Q: The target is a kinesin light chain sequence from Adineta steineri: MTSVFAGLSFTKHTMGLVKHALGQREEAISLLKETLEIRRQSYGDDHPDVAQVYYSLAVIYADTDDKQIAFQYAQTALNIYQAKLPKHHPSLKRASELVERISSYQRESILPQSEYHNVQE

The starting design is a 92-residue minibinder: SKQEKKLDRFIDRVVKRLEEEGQDDDDAYQEEADRALERGEITKAEAREYLEELAEANDKDPSKVFEKYGISDRNLGRHLLFLVLVLQSEER

Predicted complex (target, then binder):
């Protein structure tokens, strides 16, 4: 029973990634939110497979104007990975890099590049 | 088409190899996607075209994807993952 749900959630997660790559953002978000609920019910809130879905949602929102939402999802994924995975695990590294990328984009949007000083971060 | 059949066989070999080696995770798939692009074993245009066909078939009738493409229901997600990672791979 549990493995059947896990298998169905894997394909649903991947179809969410596919819909995003095809420009179908709303469908992608819907599929990923469904996957998130399935995995939270199956594994609990702090499971690495739940973090994977948060990471995927962060990637989608990073392509939108909703950088704050993207950051929240990416940080949530990173927090879970830091608690559950070895420090060199590739998933942890990818989540850390995503958080930094989103944060860097937000900093660049706020501060003109030609007047950058460590004054007003 | 002949090109799609060659691509499908290539992806199936990747999926089976990773599964047999116990490396059935996103990192392993990303490495294989990056390598396939680097070696010219697939292009992003080919990946997008095949991905669109698989996604459309799955939307219409997931149970029939095996009959049309020879991909088990268990492995459909893995084929889709490989293809989307090819599309999302960074330029070298």
């Amino acid at each position: 029973m549990t493995s059947v749900f896990a298998g169905l959630s894997f394909t649903k997660h991947t179809m969410g990634l596919v819909k995003h790559a095809l420009g179908q953002r709303e469908e992608a978000i819907s599929l990923l939110k469904e996957t998130l609920e399935i995995r939270r019910q199956s594994y609990g809130d702090d499971h690495p497979d739940v973090a994977q879905v948060y990471y995927s949602l962060a990637v989608i929102y990073a392509d939108t104007d909703d950088k704050q939402i993207a950051f929240q999802y990416a940080q949530t994924a990173l927090n879970i990975y830091q608690a559950k995975l070895p420090k060199h695990h590739p998933s942890l590294k990818r989540a850390s890099e995503l958080v930094e990328r989103i944060s860097s984009y937000q900093r660049e949007s706020i501060l003109p590049q030609s007047e950058y000083h460590n004054v007003q971060e | 088409s002949k090109q799609e059949k060659k691509l499908d066989r290539f992806i199936d070999r990747v999926v089976k190899r990773l599964e047999e080696e116990g490396q059935d995770d996103d990192d392993a798939y990303q490495e294989e996607a990056d390598r396939a692009l680097e070696r010219g074993e697939i292009t992003k245009a080919e990946a997008r075209e095949y991905l669109e066909e698989l996604a459309e078939a799955n939307d219409k009738d997931p149970s029939k994807v095996f009959e049309k493409y020879g991909i088990s229901d268990r492995n459909l997600g893995r084929h889709l993952l490989f293809l989307v990672l090819v599309l999302q791979s960074e330029e070298r």

Where do they meet?

A: All structures and binding effects here are computed estimates, untested by experiment. The site is mostly helical. Binder helices 3 and 5 cover the target's hydrophobic Phe10, Met15, Val18 and Leu22, with binder Asp59 pairing with target Lys19. Binder helix 2 reaches target Gln52, Pro90 and Arg94. Each step makes substitutions in the parent, the best binder so far.

Q: Does Arg48Ile + Ala55Gly + Arg78Lys raise, lower or preserve binding?

A: It lowers predicted binding sharply, leaving no reliable pose. In the parent, Ala55 rests on target Met15 and Arg78 on target Phe10, while Arg48 only grazes the surface. Glycine may loosen helix 3, but the three effects cannot be separated.

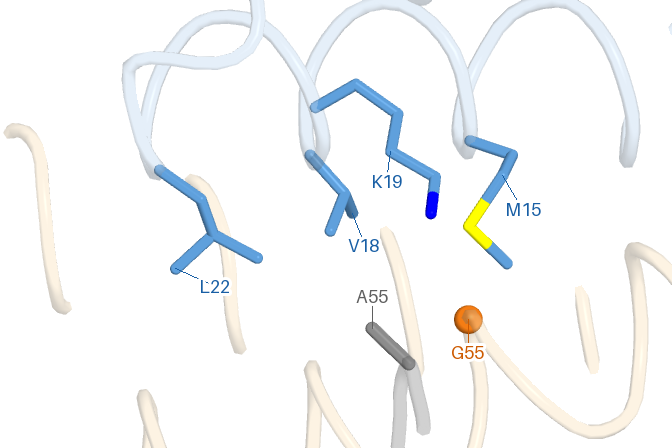
Ala55Gly near target Met15, Val18, Lys19 and Leu22, with the old side chain gray, the new orange and target residues blue. Throughout, dashed lines are the polar contacts of just the one model drawn; some don't hold up in repeat predictions, and the text doesn't count them.

Q: How does Asp27Glu + Glu52Ile + Leu80Phe bind compared with the parent?

A: Far more weakly, by prediction, with no dependable placement. Asp27 pairs with target Arg94, Glu52 lies against target Leu22, and Leu80 covers target Met15 and Val18. A phenyl ring might crowd that last spot, though any of the three could be responsible.

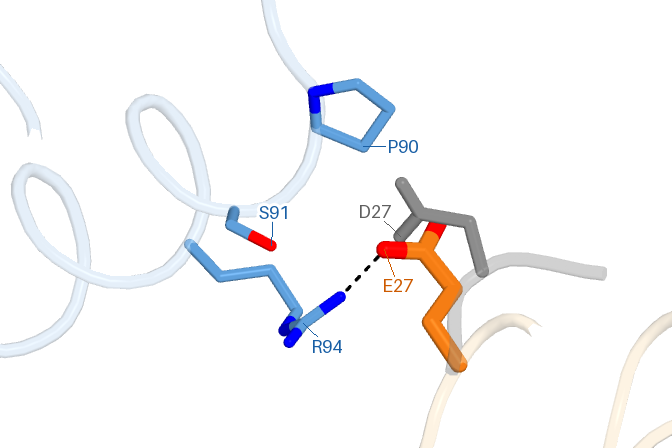
Asp27Glu beside target Pro90, Ser91 and Arg94.

Q: Would Gly77Leu make a stronger or weaker candidate?

A: Much stronger, the models suggest. Gly77, in helix 5, hardly reaches the target, whereas leucine nestles against target Phe10, Thr11, Thr14 and Met15, plausibly filling a gap with nonpolar surface. The pose shifts: Arg48 hydrogen-bonds to the backbone of target Ala21, and Glu52 leaves target Leu22. This becomes the parent.

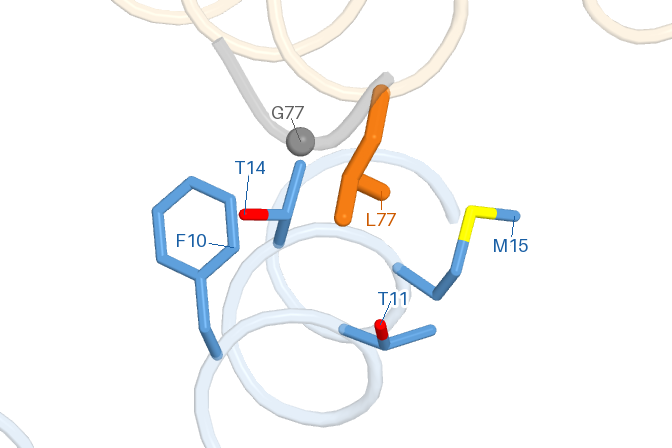
Gly77Leu with target Phe10, Thr11, Thr14 and Met15.

Q: What does Asp26Leu + Leu80Thr do to binding?

A: Predicted binding falls steeply. Leu26 touches target His13 and Gln52 but cannot make aspartate's hydrogen bond to Gln52. Thr80 still meets target Val18, though with a smaller, more polar side chain, and Leu77 loses target Met15. Either substitution could be costly.

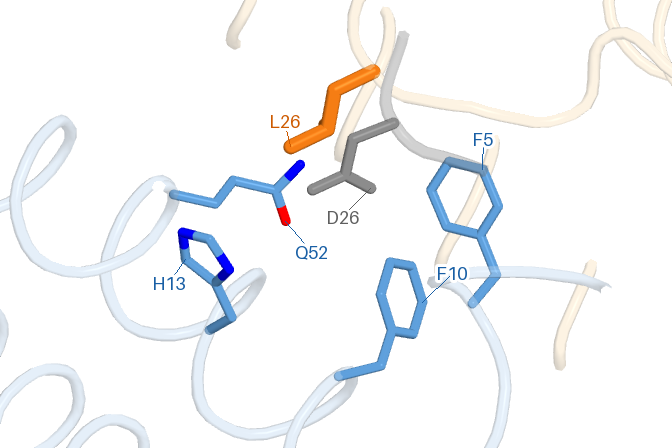
Asp26Leu among target Phe5, Phe10, His13 and Gln52.

Q: How does Leu81Ala + Gln88Arg + Glu90Asp compare with the parent?

A: It is expected to bind far more weakly, and no trustworthy pose emerges. Alanine removes most of the side chain that leans on target Phe10, a plausible cause. Gln88 only brushes target Leu17, and Glu90 sits near the like-charged target Glu97.

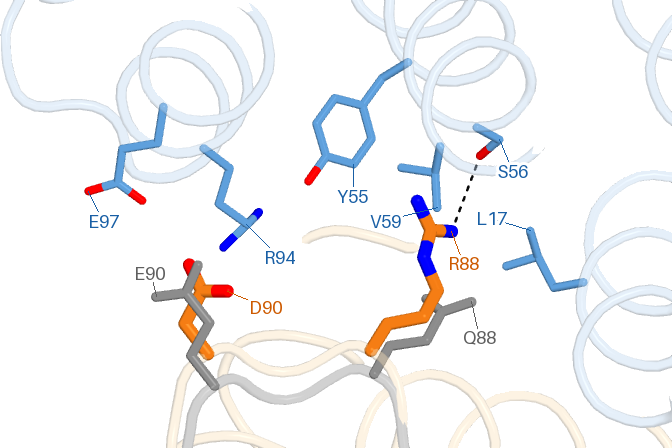
Gln88Arg and Glu90Asp, with target residues including Leu17, Arg94 and Glu97.

Q: Is Asp27Glu + Gln30Arg a stronger or weaker candidate?

A: Stronger, by prediction, and it becomes the parent. The longer Glu27 keeps the salt bridge to target Arg94 and the hydrogen bond to target Ser91, while adding packing against Pro90 and Ser91. Arg30 lies against target Arg94 despite their like charges. The extra contact may explain the gain, but neither substitution is isolated.

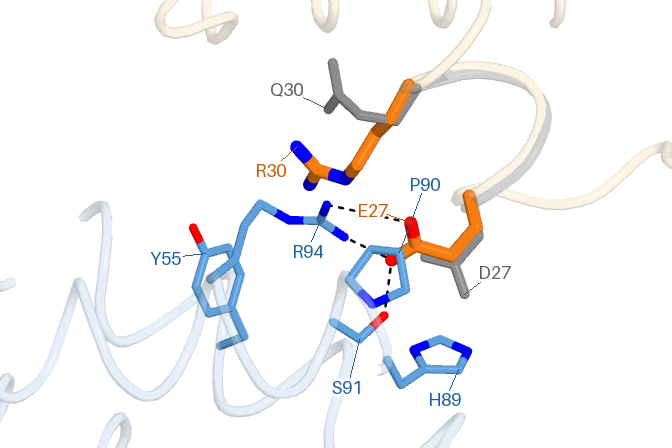
Asp27Glu and Gln30Arg near target Pro90, Ser91 and Arg94.

Q: Does Asn58Trp + Asp61Asn + His79Tyr raise, lower or preserve binding?

A: It lowers it in the models. None of the original residues holds a lasting contact, and of the replacements only Trp58, in helix 3, reaches the target, at Lys12, Met15 and Leu31. The pose shifts, costing helix 2 its hydrogen bonds to target Gln52 and Ser91.

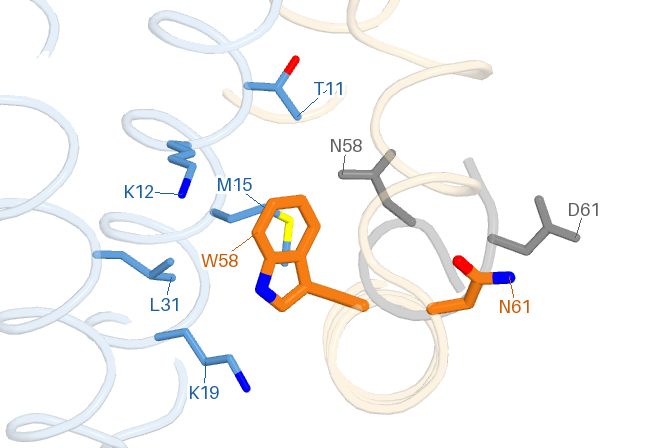
Asn58Trp and Asp61Asn near target Lys12, Met15 and Leu31, with the old binder laid onto the new pose.

Q: How does Asn58Trp alone compare with the parent?

A: Its predicted binding is weaker. The ring contacts target Thr11, Lys12, Met15 and Leu31, but the binder moves. Both hydrogen bonds go again, Asp26 replaces Glu27 in pairing with target Arg94, and Asp59 approaches the target's own Glu27. In this parent, the new packing apparently costs too much elsewhere.

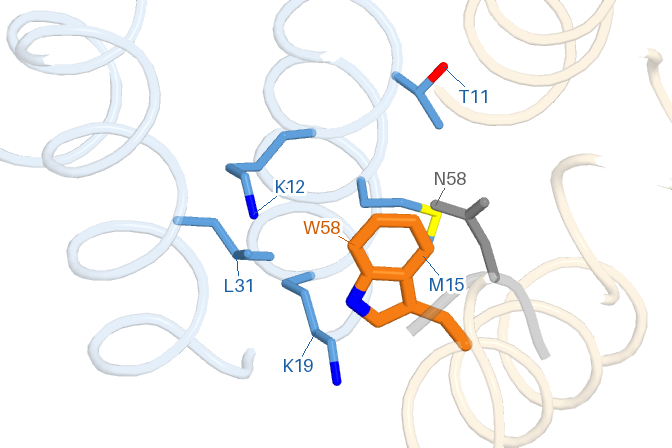
Asn58Trp near target Thr11, Lys12, Met15 and Leu31, with the old binder laid onto the new pose.

Q: Would Leu81Val be a stronger or weaker candidate?

A: Much weaker, the predictions indicate. Valine meets target Thr14 in place of Phe10, and in the shifted pose binder Glu27 loses its hydrogen bond to target Ser91. The shorter side chain seems unable to reach the aromatic ring.

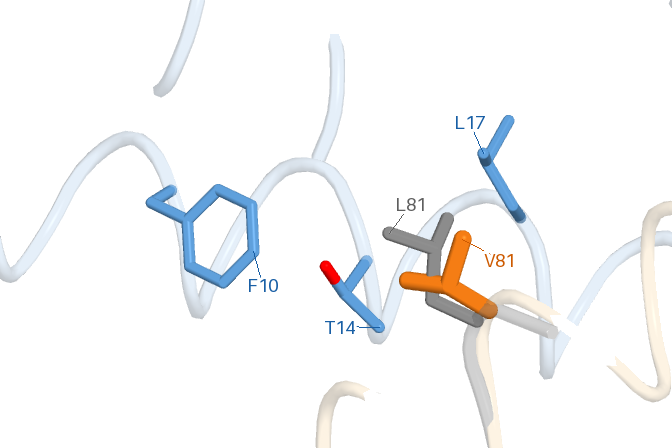
Leu81Val with target Phe10, Thr14 and Leu17.

Q: What does Ala28Gly + Asn58Trp + Leu77Gly do to binding?

A: It raises predicted binding, and all three carry forward. Position 77 gives up its packing, but in a shifted pose Trp58 covers target Met15 and Leu31, Leu76 gains target Thr11, and Leu80 gains target Thr14. Leu77 and Trp58 both reach Met15, so removing one may let the other settle. That is an inference, since position 28 also changes, though it makes no lasting contact.

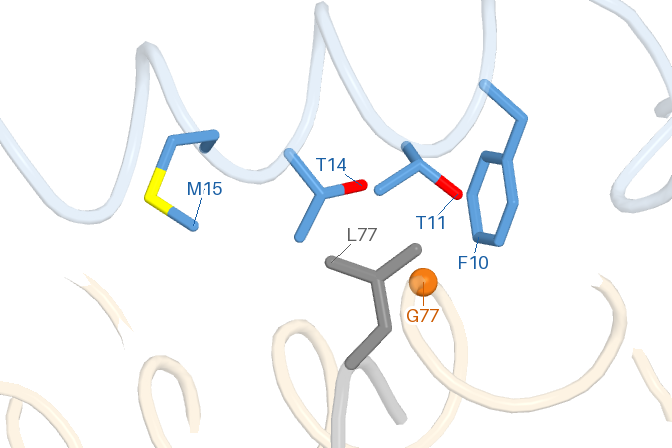
Leu77Gly beside target Phe10, Thr11, Thr14 and Met15.

Q: How does Glu27Asn + Leu76Ile + Leu80Ala bind relative to this parent?

A: Far more weakly, as modeled. Neutral Asn27 loses the salt bridge to target Arg94. Ile76 keeps target Thr11, but Ala80 gives up leucine's hold on target Thr14, Met15 and Val18. The pose shifts and Leu81 leaves target Phe10, so both the polar and hydrophobic regions suffer.

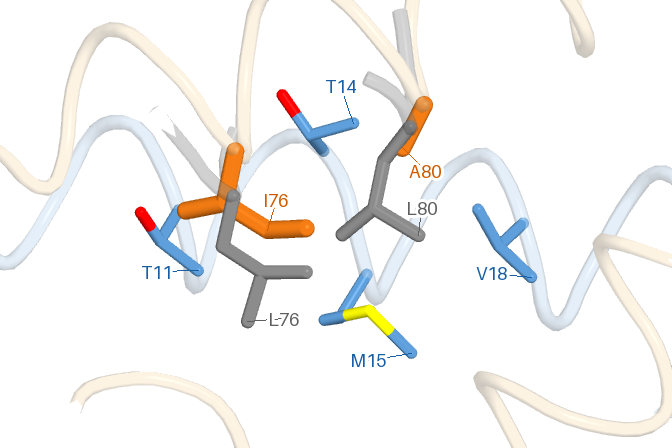
Leu80Ala and Leu76Ile with target Thr11, Thr14, Met15 and Val18.

Q: Is Glu21Asp + Asp61Asn stronger or weaker?

A: Neither; it is predicted to be about equivalent, so the parent stays. These conservative changes, in helix 1 and a loop, have no lasting target contact before or after.

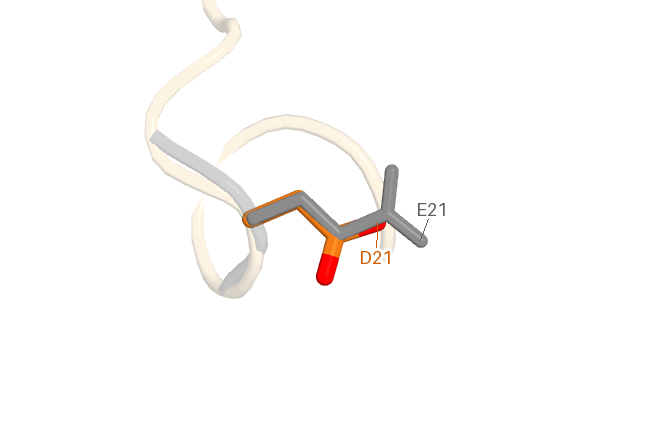
Glu21Asp, with no target residue close enough to draw.

Q: Does Asp24Leu + Asp25Phe raise, lower or preserve binding?

A: The prediction is that it lowers it. Neither loop position holds the target in either form, so contacts do not explain this. Hydrophobic replacements for two aspartates might unsettle the entry to helix 2.

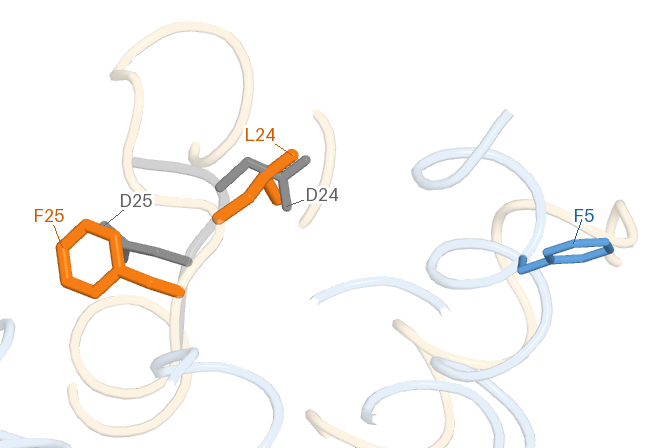
Asp24Leu and Asp25Phe with target Phe5.

Q: How does Glu27Asn + Glu52Lys + Leu76Gln compare with the parent?

A: It is expected to bind more weakly. Asn27 leaves target Pro90 and Arg94, Lys52 only skims target Leu22, and polar Gln76 leaves target Thr11. As the pose shifts, Leu80 loses target Met15 and Val18. Asp26 trades target Gln52 for Arg94, apparently without making up for these losses.

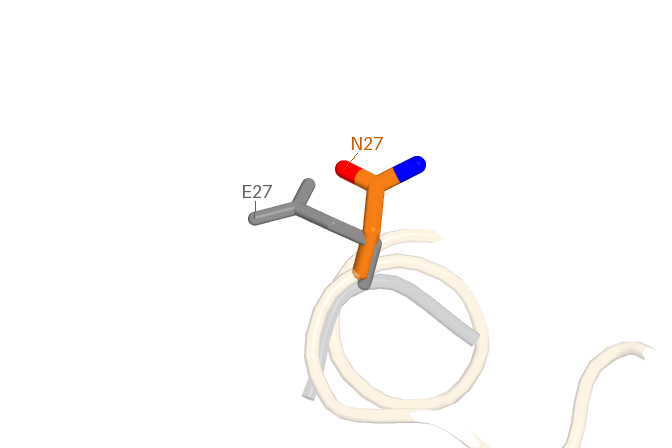
Glu27Asn, with the old binder laid onto the new pose and no target residue close enough to draw.

Q: Would Ala55Leu be a stronger or weaker candidate?

A: Much weaker, going by the models. Alanine sits lightly among target Met15, Val18, Lys19 and Leu22. Leucine presses on Met15 and Val18, but Trp58 loses target Leu31 and Leu76 loses target Thr11. The extra bulk probably props the surfaces apart.

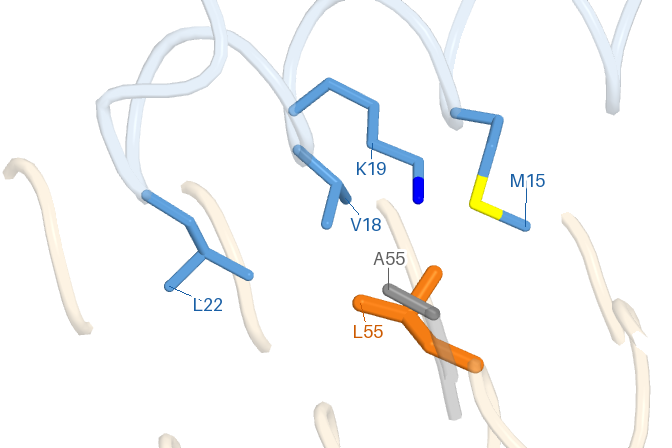
Ala55Leu among target Met15, Val18, Lys19 and Leu22.

Q: What does Glu27Asp + Arg39Lys + Gln88Ile do to binding?

A: It roughly preserves predicted binding, and the parent stays. Asp27 loses packing on target Pro90 but keeps the Arg94 salt bridge, suggesting that charge matters more than length here. Position 39 stays clear of the target, and position 88 still just grazes target Ala21.

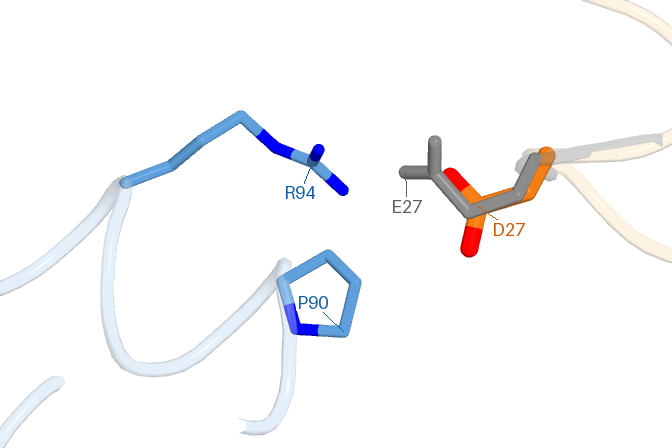
Glu27Asp beside target Pro90 and Arg94.

Q: How does Leu81Ile bind compared with the parent?

A: Far more weakly, by prediction. Isoleucine keeps target Thr14 but loses Phe10, and Asp26 switches from target Gln52 to Arg94. Like valine, isoleucine branches next to the backbone, so leucine's shape seems to matter beyond its size.

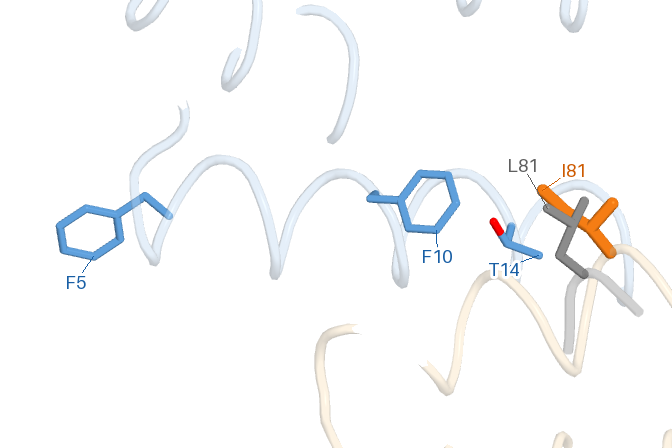
Leu81Ile with target Phe5, Phe10 and Thr14.

Q: Is Asp26Ile + Trp58Phe a stronger or weaker candidate?

A: Weaker, the models suggest. Ile26 exchanges the hydrogen bond to target Gln52 for packing on target Phe5, and the smaller Phe58 keeps target Met15 but misses Leu31. Asp24 and Arg78 also gain contacts with Phe5, which apparently do not compensate.

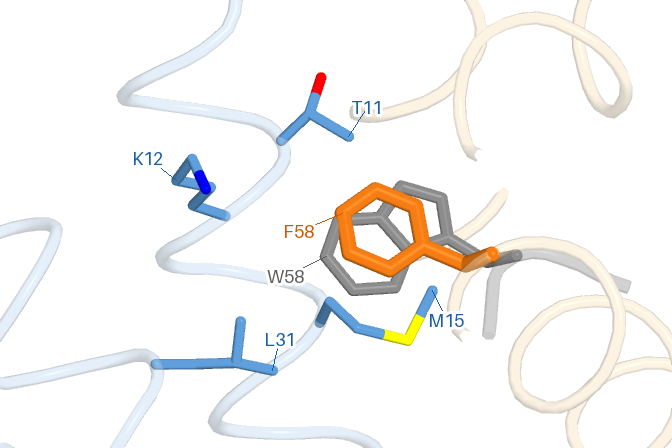
Trp58Phe near target Thr11, Lys12, Met15 and Leu31.

Q: Does Leu54Phe + Asp59Val + Asp73Pro raise, lower or preserve binding?

A: It lowers predicted binding greatly, with no credible pose. Val59 cannot form aspartate's salt bridge to target Lys19. Leu54 and Asp73 only brush target Met15 and Thr11, but a ring at 54 could crowd its neighbors and proline could disturb helix 5. No single cause is isolated.

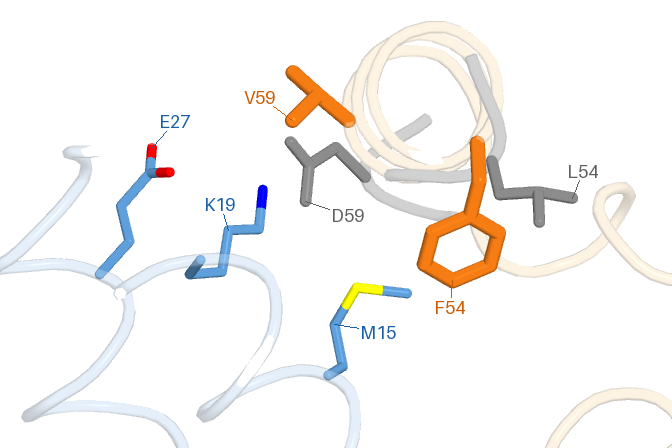
Asp59Val and Leu54Phe near target Met15, Lys19 and Glu27, with the variant laid onto the earlier design's pose.

Q: Which design is best overall?

A: The one carrying Asp27Glu + Ala28Gly + Gln30Arg + Asn58Trp, with position 77 back at glycine. It has a confidently modeled interface and is predicted to bind far better than the start.

Its sequence is: SKQEKKLDRFIDRVVKRLEEEGQDDDEGYREEADRALERGEITKAEAREYLEELAEAWDKDPSKVFEKYGISDRNLGRHLLFLVLVLQSEER

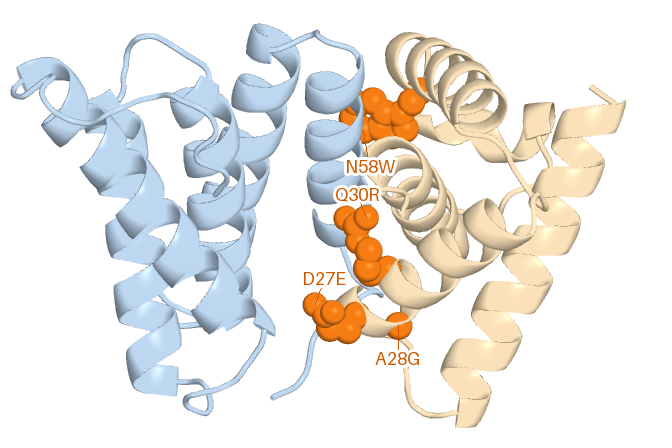
The whole final complex, with the target pale blue, the binder pale orange and side chains that differ from the start as orange spheres.

Q: What does this target want from a binder?

A: The predictions favor closely fitted hydrophobic packing. On helix 5, that means Leu81 against target Phe10 and Thr14, and Leu80 over target Thr14, Met15 and Val18, supported by Leu76, Arg78 and Val84. On helix 3, Leu51 meets target Val18, Arg48 and Glu52 flank target Leu22, and a small alanine suits position 55. Bulk near target Met15 helps as Leu77, or as Trp58 alongside Gly77 and Gly28, but Leu77 and Trp58 together fare worse than Leu77 alone.

Around that patch, the better models keep Asp26 for target Gln52, an acid at 27 for target Arg94, and Asp59 for target Lys19, although the evidence for these comes from combined substitutions. The predictions most clearly disfavor valine or isoleucine at 81, leucine at 55, and new packing that displaces existing contacts.